# Editing a nanobody against a DUF2564 family protein

The binder covers a helical surface and an adjoining loop on its target, a DUF2564 family protein from Paenibacillus. All structures and outcomes here are computed predictions, which real binding may not follow.

Target sequence: MTKGEQHQESIKHAEEHAESAIMAAQRAEAMLHDALITSDPQQLRAAQARVTQTQHDIVEARKHMVEFSTMEPFEQQLSSKSEDLHKASVDMVIAKDKSKLPKQVR

Starting nanobody: EVQLVESGGGLVQAGGSLRLSCAASGSTFNVILTGWYRQAPGKQRVVVASISDDGSTNYSNSVKGRFTISRDNAKNTVYLQMNSLKPEDTAVYYCWLLNNLGLFYWGQGTQVTVSS

Numbering is sequential along each chain, without an antibody scheme. Each variant is built on, and compared with, the best design so far, called the parent. Edited residues always belong to the binder.

## Tryptophan in place of Ser52

Ser52, in CDR2, has no steady target contact. What does a bulky ring do here?

Result: The variant is inferior by the score and has no reliable pose. Tryptophan may be too large, though the contacts offer no explanation.

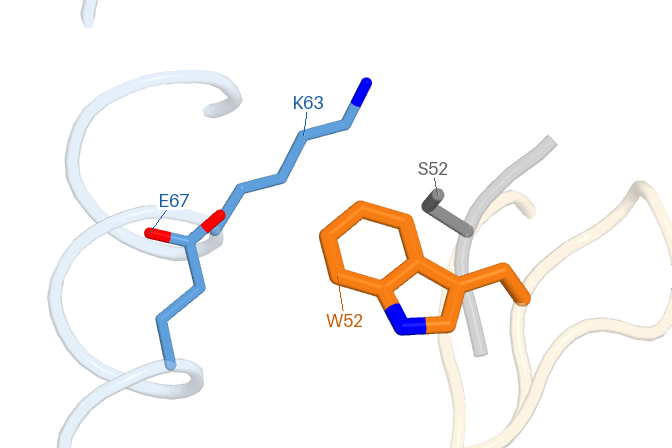
Tryptophan in place of Ser52 beside target Lys63 and Glu67, with the old side chain gray, the new orange and target residues blue. Only one of the repeated predictions is pictured each time, with dashes for its possible hydrogen bonds; a bond that most other predictions lack is treated as absent in the text.

## Leucine in place of Ile32, tyrosine in place of Leu103

Ile32, in CDR1, lies against target Val59 and Lys63, and Leu103, in CDR3, against target Ser89. How does this pair fare?

Result: The modelled interaction gets much weaker. Docking becomes uncertain, and neither edit can be singled out.

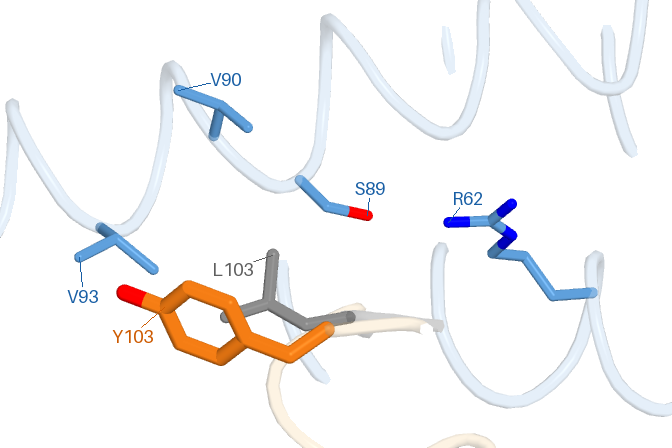
Tyrosine in place of Leu103, overlaid on the parent's pose near target Arg62, Ser89 and Val93.

## Methionine in place of Phe104

Phe104, in CDR3, only grazes target Arg62 and Phe74. What follows when a flexible chain replaces its ring?

Result: The edit is predicted to boost binding, and this variant becomes the parent. Met104 nestles against target Arg62 and Met71, probably bending where the ring could not.

The pose shifts too. Binder Arg45 forms a salt bridge with target Glu72, binder Trp96 reaches target Met71, and the backbone of binder Gly102 trades its hydrogen bond with target Ser89 for one with Ser82. Binder Leu98 leaves target Lys63, and binder Leu103 leaves Ser89.

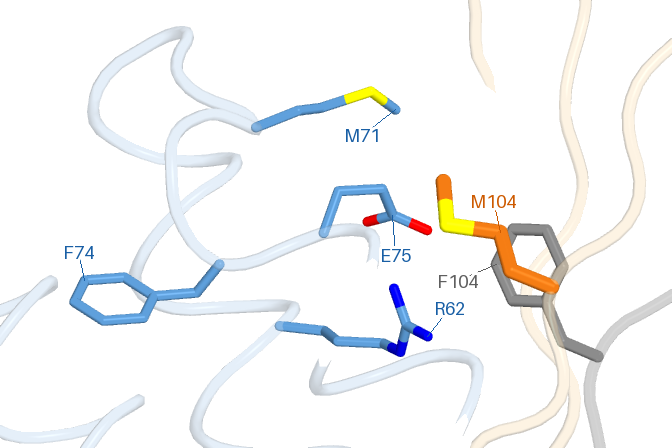
Methionine in place of Phe104, with target Arg62, Met71 and Phe74.

## Threonine in place of Leu33

Leu33, in CDR1, rests on target Lys63 and Val66. Can a shorter, polar residue serve?

Result: The modelled interaction gets weaker. Thr33 merely brushes Lys63 and misses Val66, while binder Leu103 loses target His86. The position seems to need more nonpolar reach.

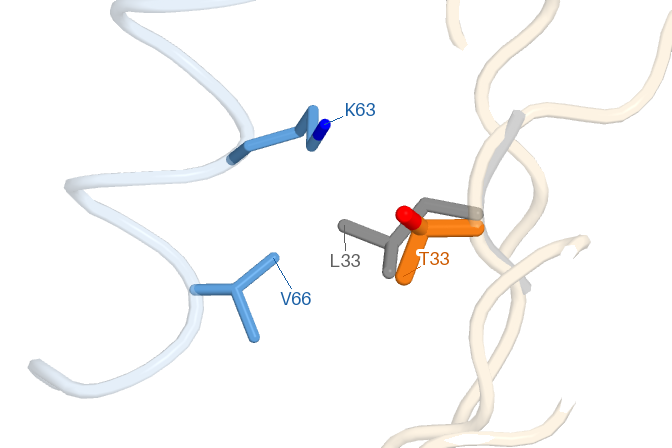
Threonine in place of Leu33, with target Lys63 and Val66.

## Glutamate in place of Ile32, glutamine in place of Gly102 and Met104

Ile32 touches target Val59 and Lys63, Gly102 hydrogen-bonds through its backbone to target Arg62 and Ser82, and Met104 meets target Arg62 and Met71. What do polar replacements do?

Result: They are predicted to diminish binding sharply, leaving no dependable pose. Crowding at 102 or lost nonpolar packing at 104 could contribute.

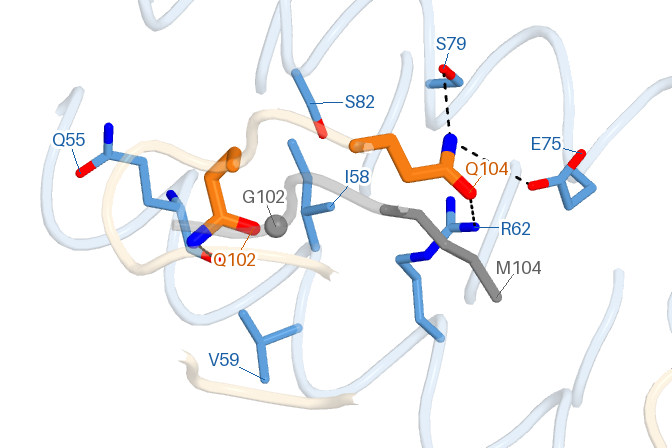
Glutamine in place of Gly102 and Met104, with target Arg62, Glu75 and Ser82.

## Isoleucine in place of Asn58, methionine in place of Leu98 and Asn100

Asn58, in CDR2, touches target Glu67 and hydrogen-bonds to its backbone. In CDR3, Leu98 leans on target Arg62 and Asn100 skims target Val59. How does a more hydrophobic set compare?

Result: It is far inferior by the score, with no clear placement. Isoleucine cannot make asparagine's side-chain hydrogen bond, but the cause is unresolved.

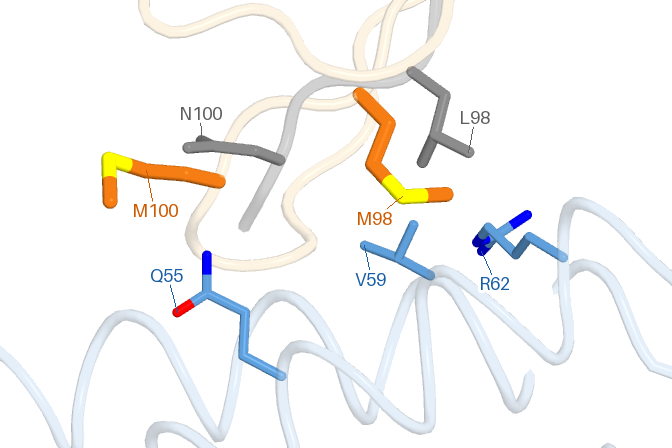
Methionine in place of Leu98 and Asn100, with target Gln55, Val59 and Arg62.

## Leucine in place of Ser50, valine in place of Asn99, tyrosine in place of Leu101

All three make only glancing contact: Ser50 with target Val66, Asn99 with target Val59, and Leu101 with target Gln55, Val59 and His86. What do these replacements change?

Result: The modelled interaction gets far weaker. Leu50 settles on Val66, but Val99 and Tyr101 remain peripheral and the pose moves. Binder Gly102 and Leu103 reach target Ser89 and Val93, respectively, while binder Arg45 loses its salt bridge and binder Val47 and Trp96 leave target Met71. Losing that hold on the target's loop probably outweighs the gains.

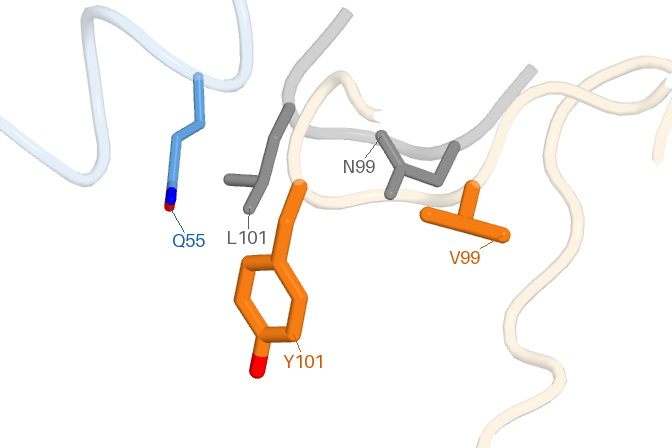
Tyrosine in place of Leu101 and valine in place of Asn99 near target Gln55, with the parent overlaid on the new pose.

## Arginine in place of Leu98, glycine in place of Asn99

Leu98 sits against target Arg62, and Asn99 hardly reaches target Val59. What do added charge and flexibility bring?

Result: Predicted binding is greatly diminished, and no pose is convincing. Arg98 might repel Arg62, or glycine might loosen CDR3.

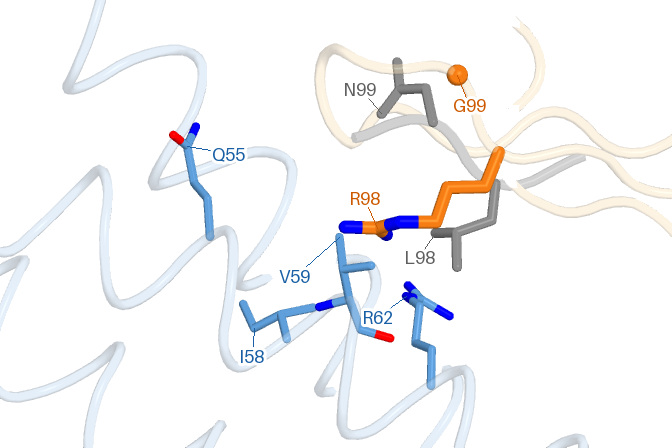
Arginine in place of Leu98 and glycine in place of Asn99, overlaid on the parent's pose near target Val59 and Arg62.

## Leucine in place of Ile32, tyrosine in place of Leu101

Ile32 contacts target Val59 and Lys63, while Leu101 brushes target Gln55, Val59 and His86. How do these edits combine?

Result: The variant is far inferior by the score and lacks a trustworthy pose. Each edit has appeared in another poorly scoring combination, so either could be responsible.

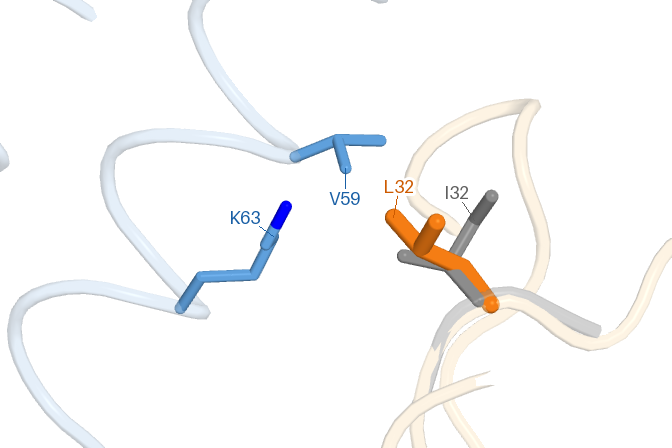
Leucine in place of Ile32, overlaid on the parent's pose beside target Val59 and Lys63.

## Aspartate in place of Ile32, phenylalanine in place of Trp96

Ile32 spans target Val59 and Lys63, and Trp96, in CDR3, covers target Val66 and Met71. What do an acid and a smaller ring do?

Result: Predicted binding is about unchanged, and the parent stays. Asp32 keeps only Val59, forming no salt bridge with Lys63. Phe96 keeps only Val66, and binder Trp106 loses target Glu75. These lost contacts appear dispensable here.

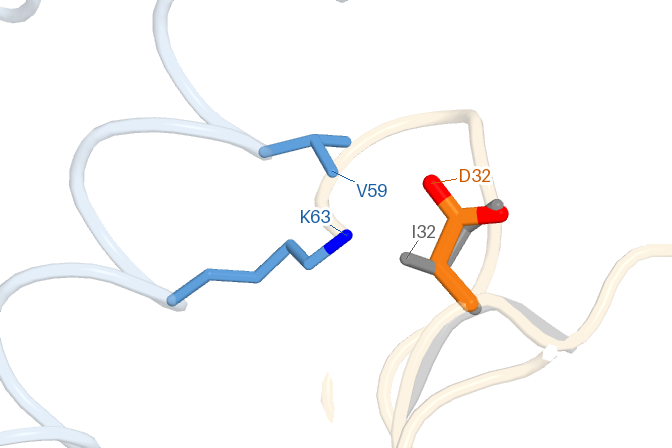
Aspartate in place of Ile32, with target Val59 and Lys63.

## Lysine in place of Ile32

Ile32 again starts against target Val59 and Lys63. Does a positive charge matter?

Result: The score is roughly level, so the parent is kept. Lys32 holds Val59 but releases Lys63, which forms a salt bridge with binder Asp53. Position 32 can apparently accommodate either charge, perhaps because it is partly exposed.

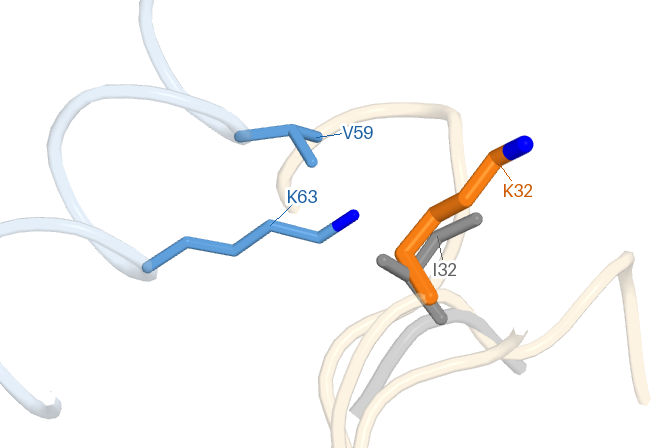
Lysine in place of Ile32, with target Val59 and Lys63.

## Asparagine in place of Gly102, threonine in place of Leu103

Gly102's backbone bonds to target Arg62 and Ser82, and Leu103 now lies along target Ser82, Glu83 and His86. How do small polar residues fare?

Result: The modelled interaction gets much weaker, with no settled pose. A side chain at 102 may obstruct the backbone's approach, and threonine offers less packing surface than leucine.

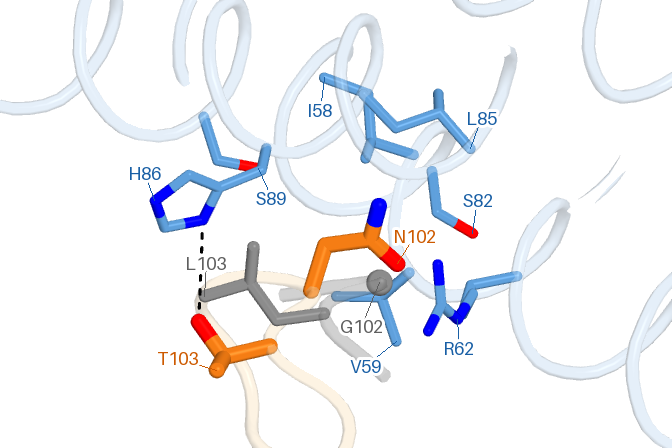
Asparagine in place of Gly102 and threonine in place of Leu103, with target Arg62, Ser82 and His86.

## Valine in place of Ile32, methionine in place of Leu33

Ile32 meets target Val59 and Lys63, and Leu33 meets target Lys63 and Val66. What comes of shortening one and lengthening the other?

Result: The pair is superior by the score and is carried into the new parent. Both positions keep their partners, so the contacts do not explain the gain. A subtly closer nonpolar fit is possible.

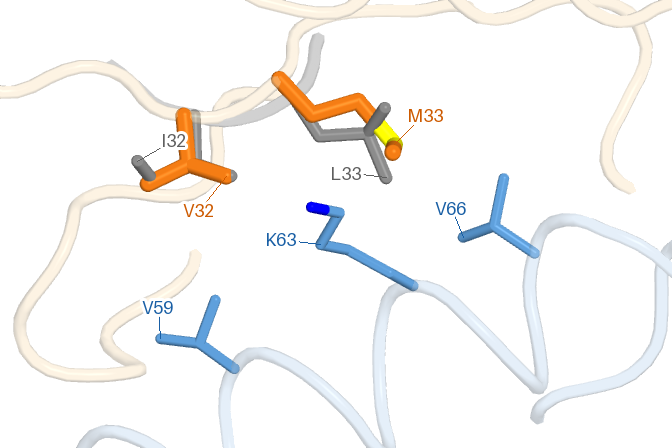
Valine in place of Ile32 and methionine in place of Leu33, with target Val59, Lys63 and Val66.

## Serine in place of Asn99, tyrosine in place of Asn100, phenylalanine in place of Gly102

Both asparagines skim target Val59, while Gly102 bonds to target Arg62 and Ser82. How does a more aromatic CDR3 behave?

Result: These edits are predicted to diminish binding severely, and the placement is unreliable. Crowding at 102 again fits, although that position never changes alone.

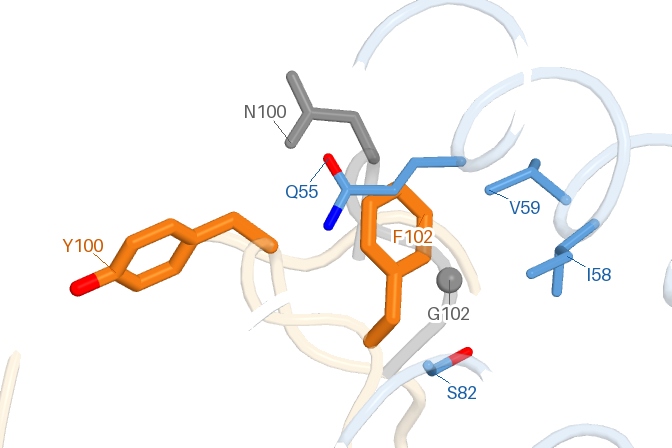
Tyrosine in place of Asn100 and phenylalanine in place of Gly102, with target Gln55, Val59 and Ser82.

## Asparagine in place of Leu103

Leu103 rests along target Ser82, Glu83 and His86. What does a polar residue of similar size do?

Result: The modelled interaction gets weaker. Asn103 hydrogen-bonds to target Ser89 instead, and binder Val47 loses target Met71. The new bond apparently cannot repay the lost packing.

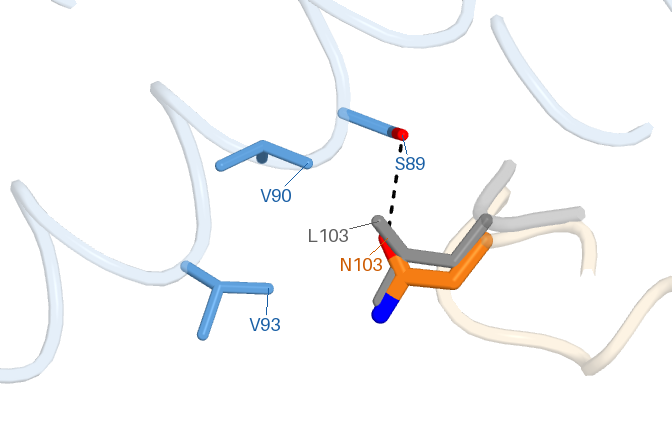
Asparagine in place of Leu103 near target Ser89, Val90 and Val93, with the parent overlaid on the new pose.

## Arginine in place of Asn30, glutamate in place of Met33, phenylalanine in place of Met104

Asn30, in CDR1, has no lasting target contact. Met33 touches target Lys63 and Val66, and Met104 touches target Arg62 and Met71. What follows from these exchanges?

Result: By the score the variant is far inferior, and its pose is uncertain. Reversing the earlier gain at 104 probably contributes, as may placing a charge beside nonpolar Val66.

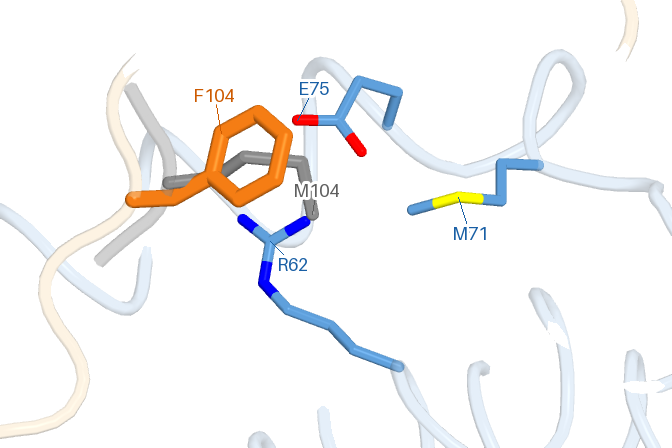
Phenylalanine in place of Met104, overlaid on the parent's pose near target Arg62, Met71 and Glu75.

## Aspartate in place of Asn58, isoleucine in place of Leu98, phenylalanine in place of Leu103

Asn58 here hydrogen-bonds to the backbone of target Val66 and Glu67. Leu98 meets target Arg62, and Leu103 meets target Ser82, Glu83 and His86. How does this combination compare?

Result: It is predicted to boost binding, and all three edits are kept. Asp58 has no steady contact, while Ile98 and Phe103 retain their predecessors' partners. Target Val66 gains binder Val47 and loses binder Met33. Phenylalanine may cover the helix more fully, but no edit can be credited alone.

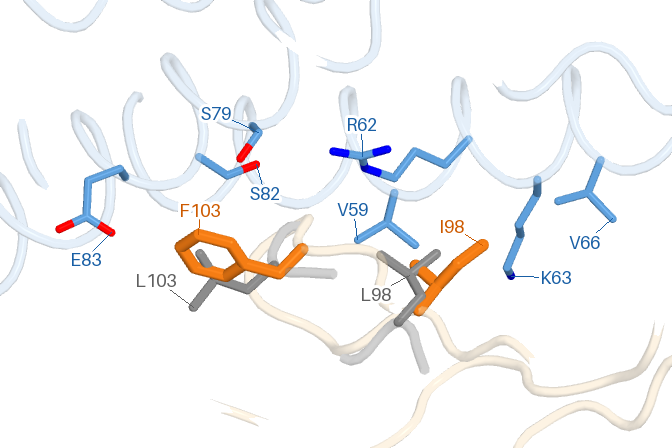
Isoleucine in place of Leu98 and phenylalanine in place of Leu103, with target Arg62, Ser82 and Glu83.

## The final design

That variant is the overall best, far superior to the start by the score, with a confidently predicted interface. It carries Val32, Met33, Asp58, Ile98, Phe103 and Met104.

Final nanobody: EVQLVESGGGLVQAGGSLRLSCAASGSTFNVVMTGWYRQAPGKQRVVVASISDDGSTDYSNSVKGRFTISRDNAKNTVYLQMNSLKPEDTAVYYCWLINNLGFMYWGQGTQVTVSS

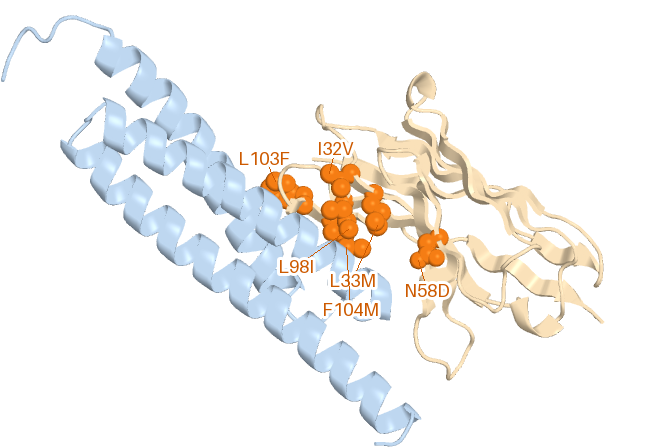
The final complex, with the target pale blue, the binder pale orange and side chains that differ from the start as orange spheres.

## What this target wants from a binder

The predictions favor nonpolar side chains around target Arg62: flexible methionine at binder position 104, which also reaches target Met71, and isoleucine or leucine at 98. Binder Gly102 supplies backbone hydrogen bonds to target Arg62 and Ser82. Next to it, position 103 suits phenylalanine or leucine against target Ser82, Glu83 and His86.

In CDR1, they favor methionine or leucine at 33, against target Lys63. Position 32, beside target Val59, is more tolerant. Target Val66 is covered by binder Val47 and Trp96, while the target's loop is held by binder Tyr37 and Val47 on Met71 and by the salt bridge from binder Arg45 to Glu72.

The predictions disfavor tryptophan at binder position 52, short polar residues at 33 or 103, and phenylalanine at 104. Replacing Gly102, or introducing tyrosine at 101 or arginine at 98, also looks risky, though that evidence comes only from combined edits.